The target is an HTH IS408-type domain-containing protein from Burkholderiaceae, possibly just one domain of it. Its binding site is a mostly helical patch of charged, polar and nonpolar residues, approached here by a 78-residue minibinder.

Target sequence: MRKIKEVLRLKLDARLSHEQIAAASDLSKGVVTKYVGLAAAAGLDWAAVQSLDDVTLQRCLLASPRSRASMYSPTLSSSITNCGARA

Starting binder: PKFSADEIYVMERYFERLIRRLKARNPRPSKADKEALMRRFRRFLKKNFGVDSEEEVMRIFEDSPELRRLLREFMALQ

The two are predicted to dock like this:
Amino acid sequence: MRKIKEVLRLKLDARLSHEQIAAASDLSKGVVTKYVGLAAAAGLDWAAVQSLDDVTLQRCLLASPRSRASMYSPTLSSSITNCGARA
Amino acid sequence: PKFSADEIYVMERYFERLIRRLKARNPRPSKADKEALMRRFRRFLKKNFGVDSEEEVMRIFEDSPELRRLLREFMALQ
């Protein structure tokens, strides 16, 4: 849970490489790349990620039903609304 | 200073995980196991941070009380 926000901090704030982040996070480079890609797809910058609690961030990025069913192409603002906005 | 606080933090987390994994795999590691861990850490530093010299490695440890604490833990493994 905490790992996702820390990965995003190291990437978006500290601007480290995915390999450096993977090494620090005990995650594969592929998983780090996935998390960074999901945040980018949601339009989240560090300020937005920083303001979210870990549960909300994880829900926004790893929403398994919508992720698996993403043959449907929701707009990026829909993802941002769920993750970055108070609703 | 050559490395940011976040770069040092990454180094600290990686070193800690190497030590933790070694202890889990082999609670009383051999000298060869310890040397292999240090080679892996040095390779990580070279690959990811461009650290090529003993002087740079020493400075990194001087800049981080956490790395020094981890090194003491590591050296104490028997």

All structures and outcomes here are computed, not measured in an assay. Each design makes substitutions in the running best, initially the starting binder.

## Val10Thr

Relative to the running best, would Val10Thr be expected to raise or lower binding? Lower it, most likely. Val10, on the binder's first helix, rests against target Leu10, Leu16, Gln20 and Ala24. With threonine, the binder cannot be placed reliably. The shapes are similar, so the likely problem is a hydroxyl in largely nonpolar surroundings.

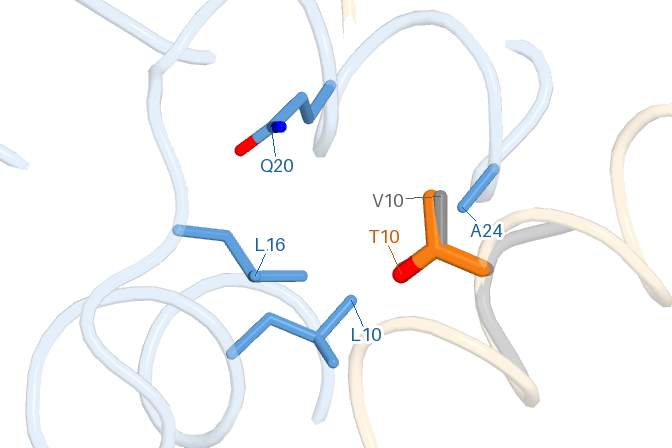
Val10Thr beside target Leu10, Leu16, Gln20 and Ala24, with the old side chain gray, the new one orange and target residues blue. Throughout, dashed lines are the polar contacts of just the one model drawn; the text goes by what most predictions agree on, which may be fewer bonds.

## Tyr14Phe/Arg17Trp

How would Tyr14Phe/Arg17Trp change the binder's predicted engagement? It weakens it greatly. On the first helix, Tyr14 lies against target Ala23 and Arg17 against target Asp26. Removing a hydroxyl and adding a bulky ring leaves the binding geometry uncertain, and either change could be responsible.

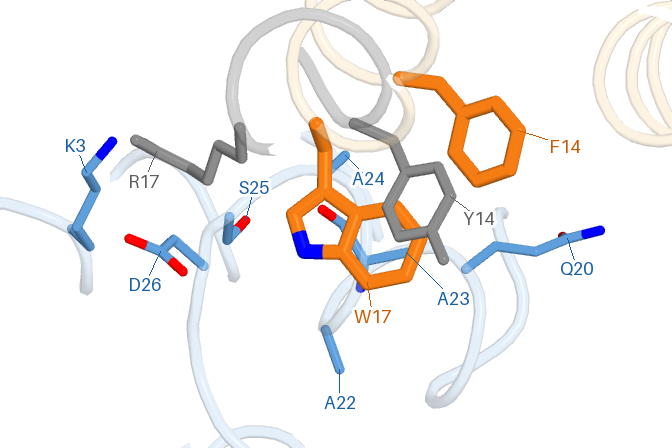
Tyr14Phe/Arg17Trp near target Ala23 and Asp26.

## Asp6Glu/Arg21Leu

Where does Asp6Glu/Arg21Leu stand in predicted binding? Far behind the running best. These first-helix positions form salt bridges, Asp6 with target Arg9 and Arg21 with target Asp26. The variant has no dependable placement. Glutamate's extra length may misalign one bridge, and leucine cannot form the other.

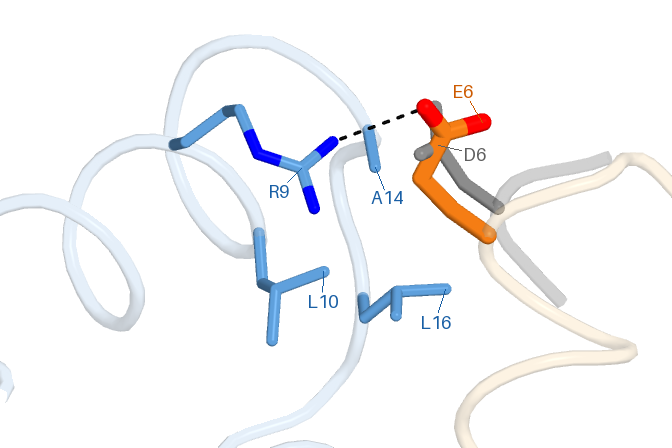
Asp6Glu near target Arg9 and Ala14.

## Lys47Arg

Would Lys47Arg be expected to raise or lower binding? Neither; it would likely change little. Lys47, on the second helix, forms a salt bridge with target Glu19, which arginine only grazes. That bridge seems dispensable, and the running best keeps lysine.

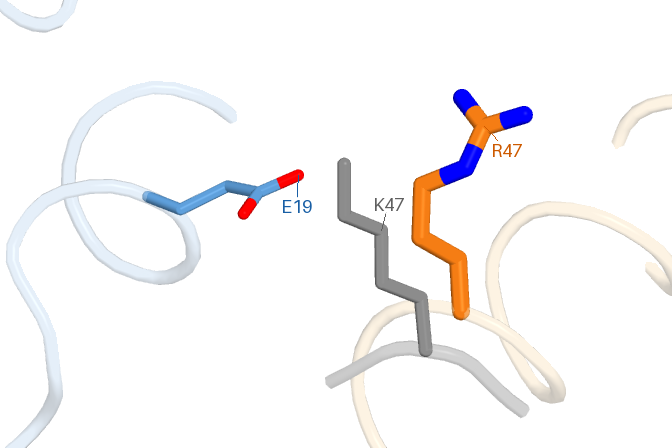
Lys47Arg beside target Glu19.

## Glu7Leu/Phe49His

How would Glu7Leu/Phe49His change modelled engagement? It weakens it. Glu7, on the first helix, brushes target Leu16, while Phe49, on the second, leans on target Gln20. The new arrangement is unresolved. Histidine's smaller, more polar ring may cover Gln20 less well, but the two effects cannot be separated.

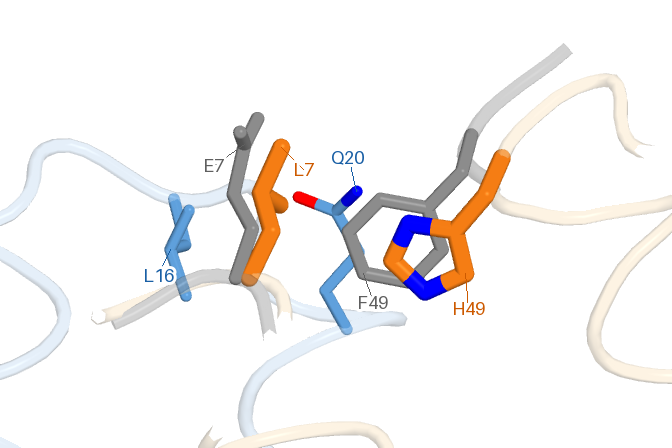
Glu7Leu/Phe49His near target Leu16 and Gln20.

## Phe44Met

Where does Phe44Met stand in predicted binding? About level with the running best. Phe44, on the second helix, touches target Ala23, whereas flexible methionine makes no lasting contact. This contact appears to contribute little, though phenylalanine stays.

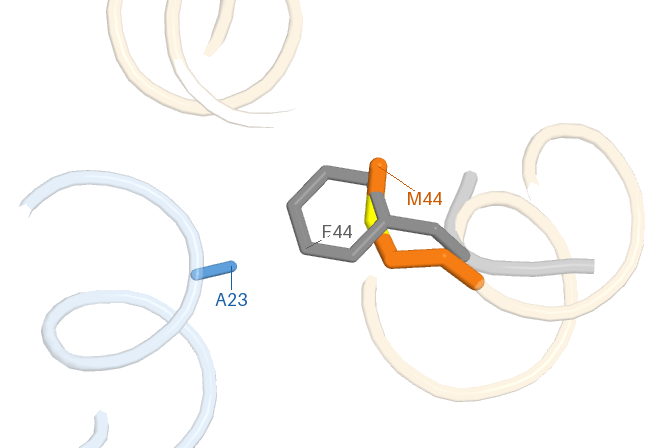
Phe44Met beside target Ala23.

## Val10His/Arg17Gly

Would Val10His/Arg17Gly be expected to raise or lower binding? Lower it sharply, most likely, with no trustworthy placement left. Histidine brings a polar ring to Val10's largely nonpolar seat. Glycine removes the side chain that meets target Asp26 and may also loosen the helix.

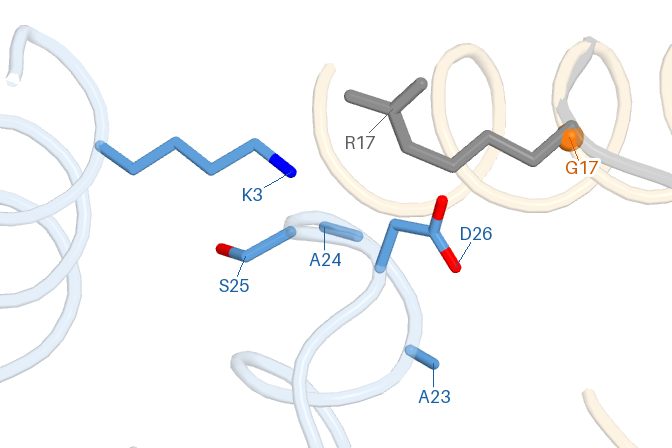
Arg17Gly near target Ala24 and Asp26, with the variant overlaid on the earlier design's pose.

## Asn48Glu/Asp52Pro

How would Asn48Glu/Asp52Pro change predicted engagement? It strengthens it, and this design becomes the running best. On the second helix, Glu48 keeps asparagine's backbone hydrogen bond with target Gln20 and still touches target Glu19, now placing like charges together. Binder Lys47 loses its bridge to Glu19, while binder Asp6 gains contact with target Leu10.

These contacts do not readily explain the gain. Position 52, in a loop, makes no steady target contact before or after. Proline might stiffen that loop, but neither substitution can be credited alone.

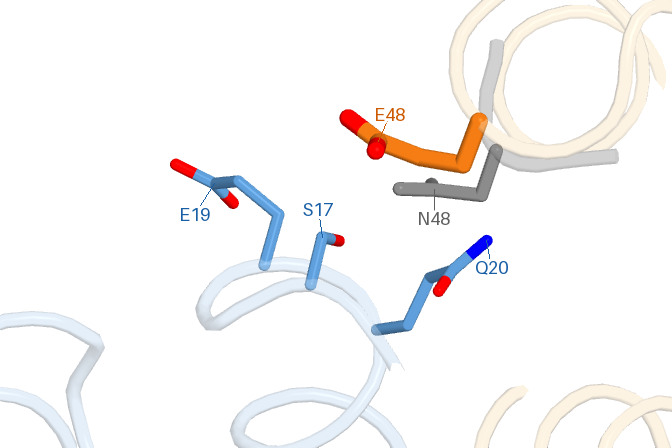
Asn48Glu beside target Ser17, Glu19 and Gln20.

## Glu7Arg/Tyr9Phe

Where does Glu7Arg/Tyr9Phe stand in predicted binding? Far behind the running best, with its position on the target uncertain. Tyr9, on the first helix, hydrogen-bonds to target Glu6 and touches target Leu10. Phenylalanine lacks the hydroxyl for that bond, although reversing the charge at binder position 7, beside target Leu16, may also matter.

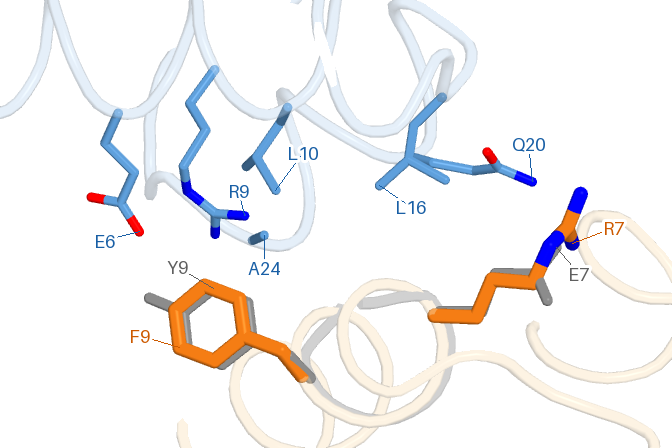
Glu7Arg/Tyr9Phe near target Glu6, Leu10 and Leu16.

## Val10Tyr

Would Val10Tyr be expected to raise or lower binding? Lower it greatly, most likely. In the running best, Val10 nestles against target Gln20 and Ala24. Tyrosine yields no reliable complex and is probably too large. Together with threonine's result, this suggests the position needs something both small and nonpolar.

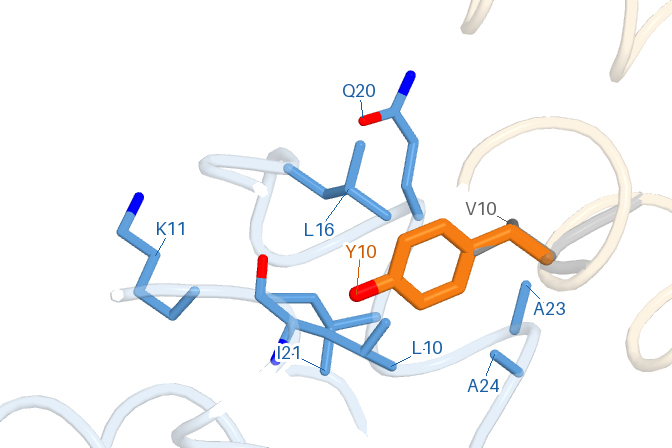
Val10Tyr near target Leu10, Gln20 and Ala24, with the variant overlaid on the earlier design's pose.

## Arg17Val

How would Arg17Val change modelled engagement? It strengthens it greatly, giving a new running best. Arg17 forms a salt bridge with target Asp26 and a hydrogen bond to the backbone of target Ala22. Valine simply rests against Asp26, and binder Asp6 loses its touch on target Leu10. The lost contacts cannot explain a gain, but a compact side chain may let the helix seat better, with binder Arg21 still pairing with Asp26.

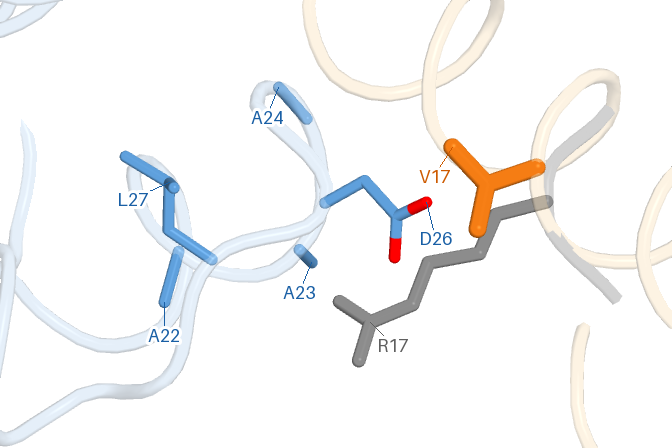
Arg17Val beside target Ala22 and Asp26.

## Val17Tyr

Where does Val17Tyr stand in predicted binding? Far behind the running best. Tyrosine only skims target Asp26, which valine sits against, and binder Arg21 loses its salt bridge to that residue. The large ring plausibly disturbs the fit at this end of the helix.

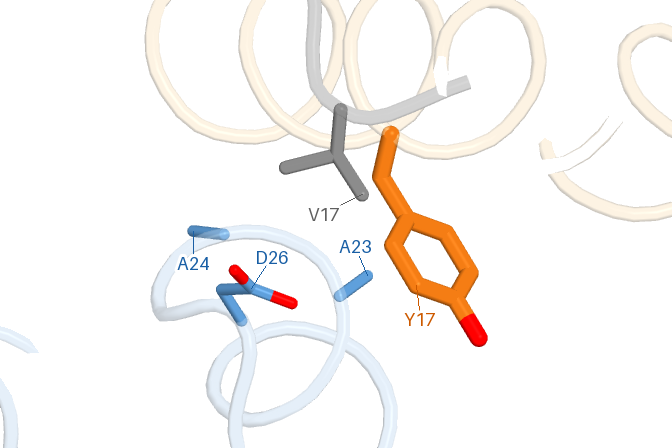
Val17Tyr beside target Ala23, Ala24 and Asp26.

## Val17Arg/Arg42Lys

Would Val17Arg/Arg42Lys be expected to raise or lower binding? Lower it substantially, most likely. Arg17 restores the bridge to target Asp26 and hydrogen-bonds to the backbone of target Ala22 and Ala23. Position 42, on the second helix, has no steady target contact with either residue. Since Arg17Val alone brings a large predicted gain, its reversal is the probable cause, despite the added polar bonds.

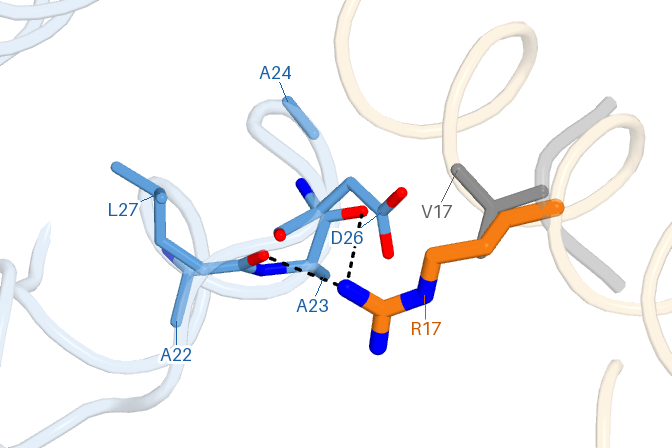
Val17Arg beside target Ala22, Ala23 and Asp26.

## Glu48Ser

How would Glu48Ser change predicted engagement? It leaves it about the same, so Glu48 stays. Serine gives up both the contact with target Glu19 and the like-charge pairing, but keeps the backbone hydrogen bond with target Gln20. The two losses may offset each other, or both may matter little.

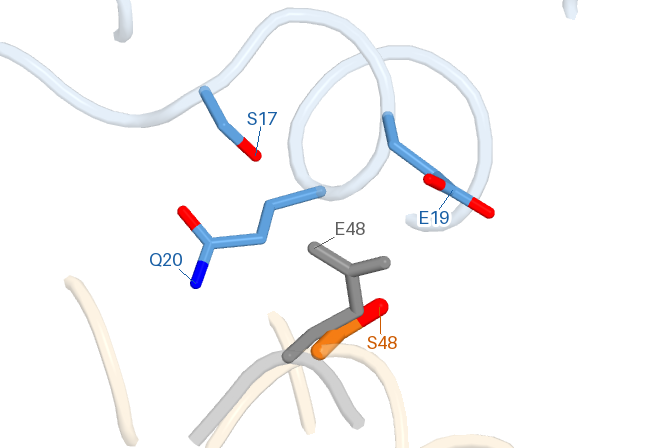
Glu48Ser beside target Glu19 and Gln20.

## Tyr14Leu/Phe49Met

Where does Tyr14Leu/Phe49Met stand in predicted binding? Behind the running best. Leu14 still meets target Ala23 and Met49 still meets target Gln20, so the contact partners offer no explanation. One or both aromatic rings may provide a broader, firmer surface.

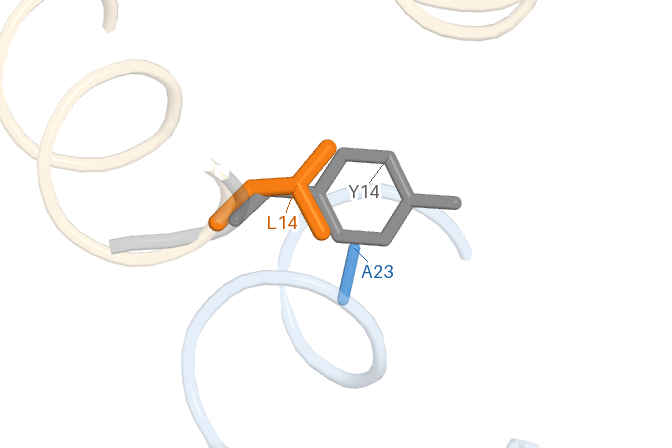
Tyr14Leu beside target Ala23.

## Tyr9Asn

Would Tyr9Asn be expected to raise or lower binding? Lower it markedly, most likely. Tyr9 lies across target Glu6 and Leu10 and hydrogen-bonds to Glu6, while asparagine holds on to neither. Although it can donate hydrogen bonds, it is probably too short, and it has no ring to cover the leucine.

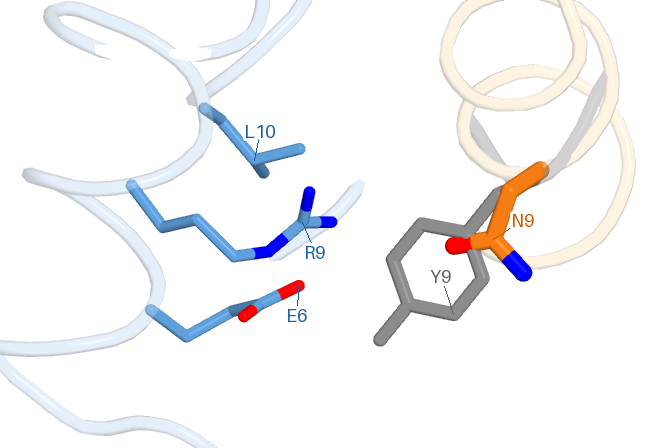
Tyr9Asn near target Glu6 and Leu10.

## Asp6Val

How would Asp6Val change modelled engagement? It weakens it greatly. Valine keeps aspartate's contact with target Ala14 but loses the salt bridge to target Arg9. This single substitution suggests that the charge pair is an important anchor.

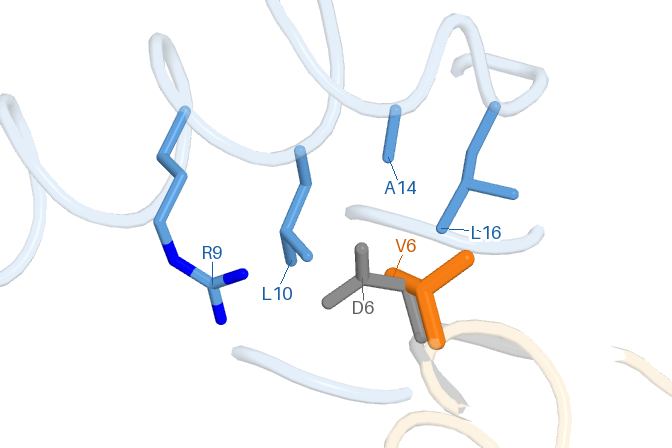
Asp6Val beside target Arg9 and Ala14.

## Val17Leu/Glu48Asn

Where does Val17Leu/Glu48Asn stand in predicted binding? Behind the running best. Leu17 still touches target Asp26. Asn48 keeps the backbone hydrogen bond and adds packing against target Gln20, and binder Lys47 regains its bridge to target Glu19. These contacts do not account for the decline. Leucine may fit less snugly than valine, but neither substitution is tested alone here.

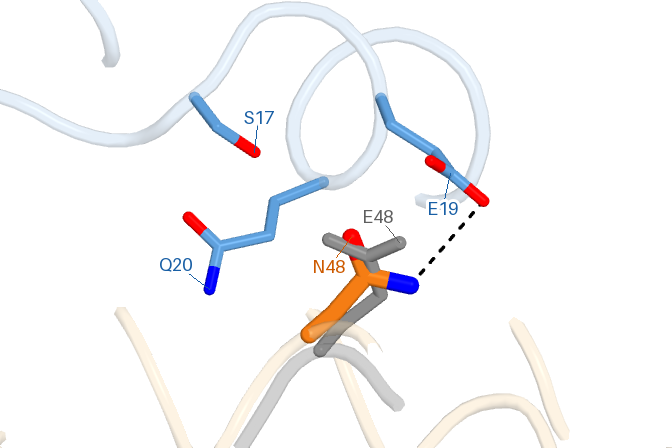
Glu48Asn beside target Glu19 and Gln20.

## What the target asks of a binder

The best design overall carries Arg17Val/Asn48Glu/Asp52Pro. It is predicted to bind far better than the starting binder, with a confidently modelled interface.

Final binder: PKFSADEIYVMERYFEVLIRRLKARNPRPSKADKEALMRRFRRFLKKEFGVPSEEEVMRIFEDSPELRRLLREFMALQ

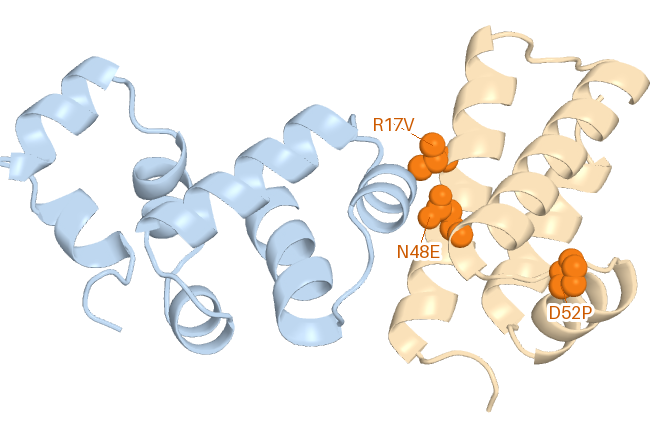
The final complex, with the target pale blue, the binder pale orange and side chains that differ from the start as orange spheres.

The predictions favor an interface carried mainly by the binder's first helix. Position 6 suits aspartate, paired with target Arg9. Position 9 suits tyrosine, long enough to bond with target Glu6 while covering target Leu10. Position 10 suits small, nonpolar valine against target Leu16, Gln20 and Ala24. Position 17 also favors compact valine, beside target Asp26, leaving the salt bridge to binder Arg21.

With less certainty, since the evidence comes from paired substitutions, the predictions favor keeping binder Arg21, the aromatic Tyr14 and Phe49, and the Glu48/Pro52 combination. Binder positions 44, 47 and 48 each tolerate the single replacement tried.

The changes to avoid, by these predictions, are losing the charge at binder position 6, shortening position 9, adding polarity or bulk at position 10, and placing a long or bulky side chain at position 17, even one that makes more polar bonds.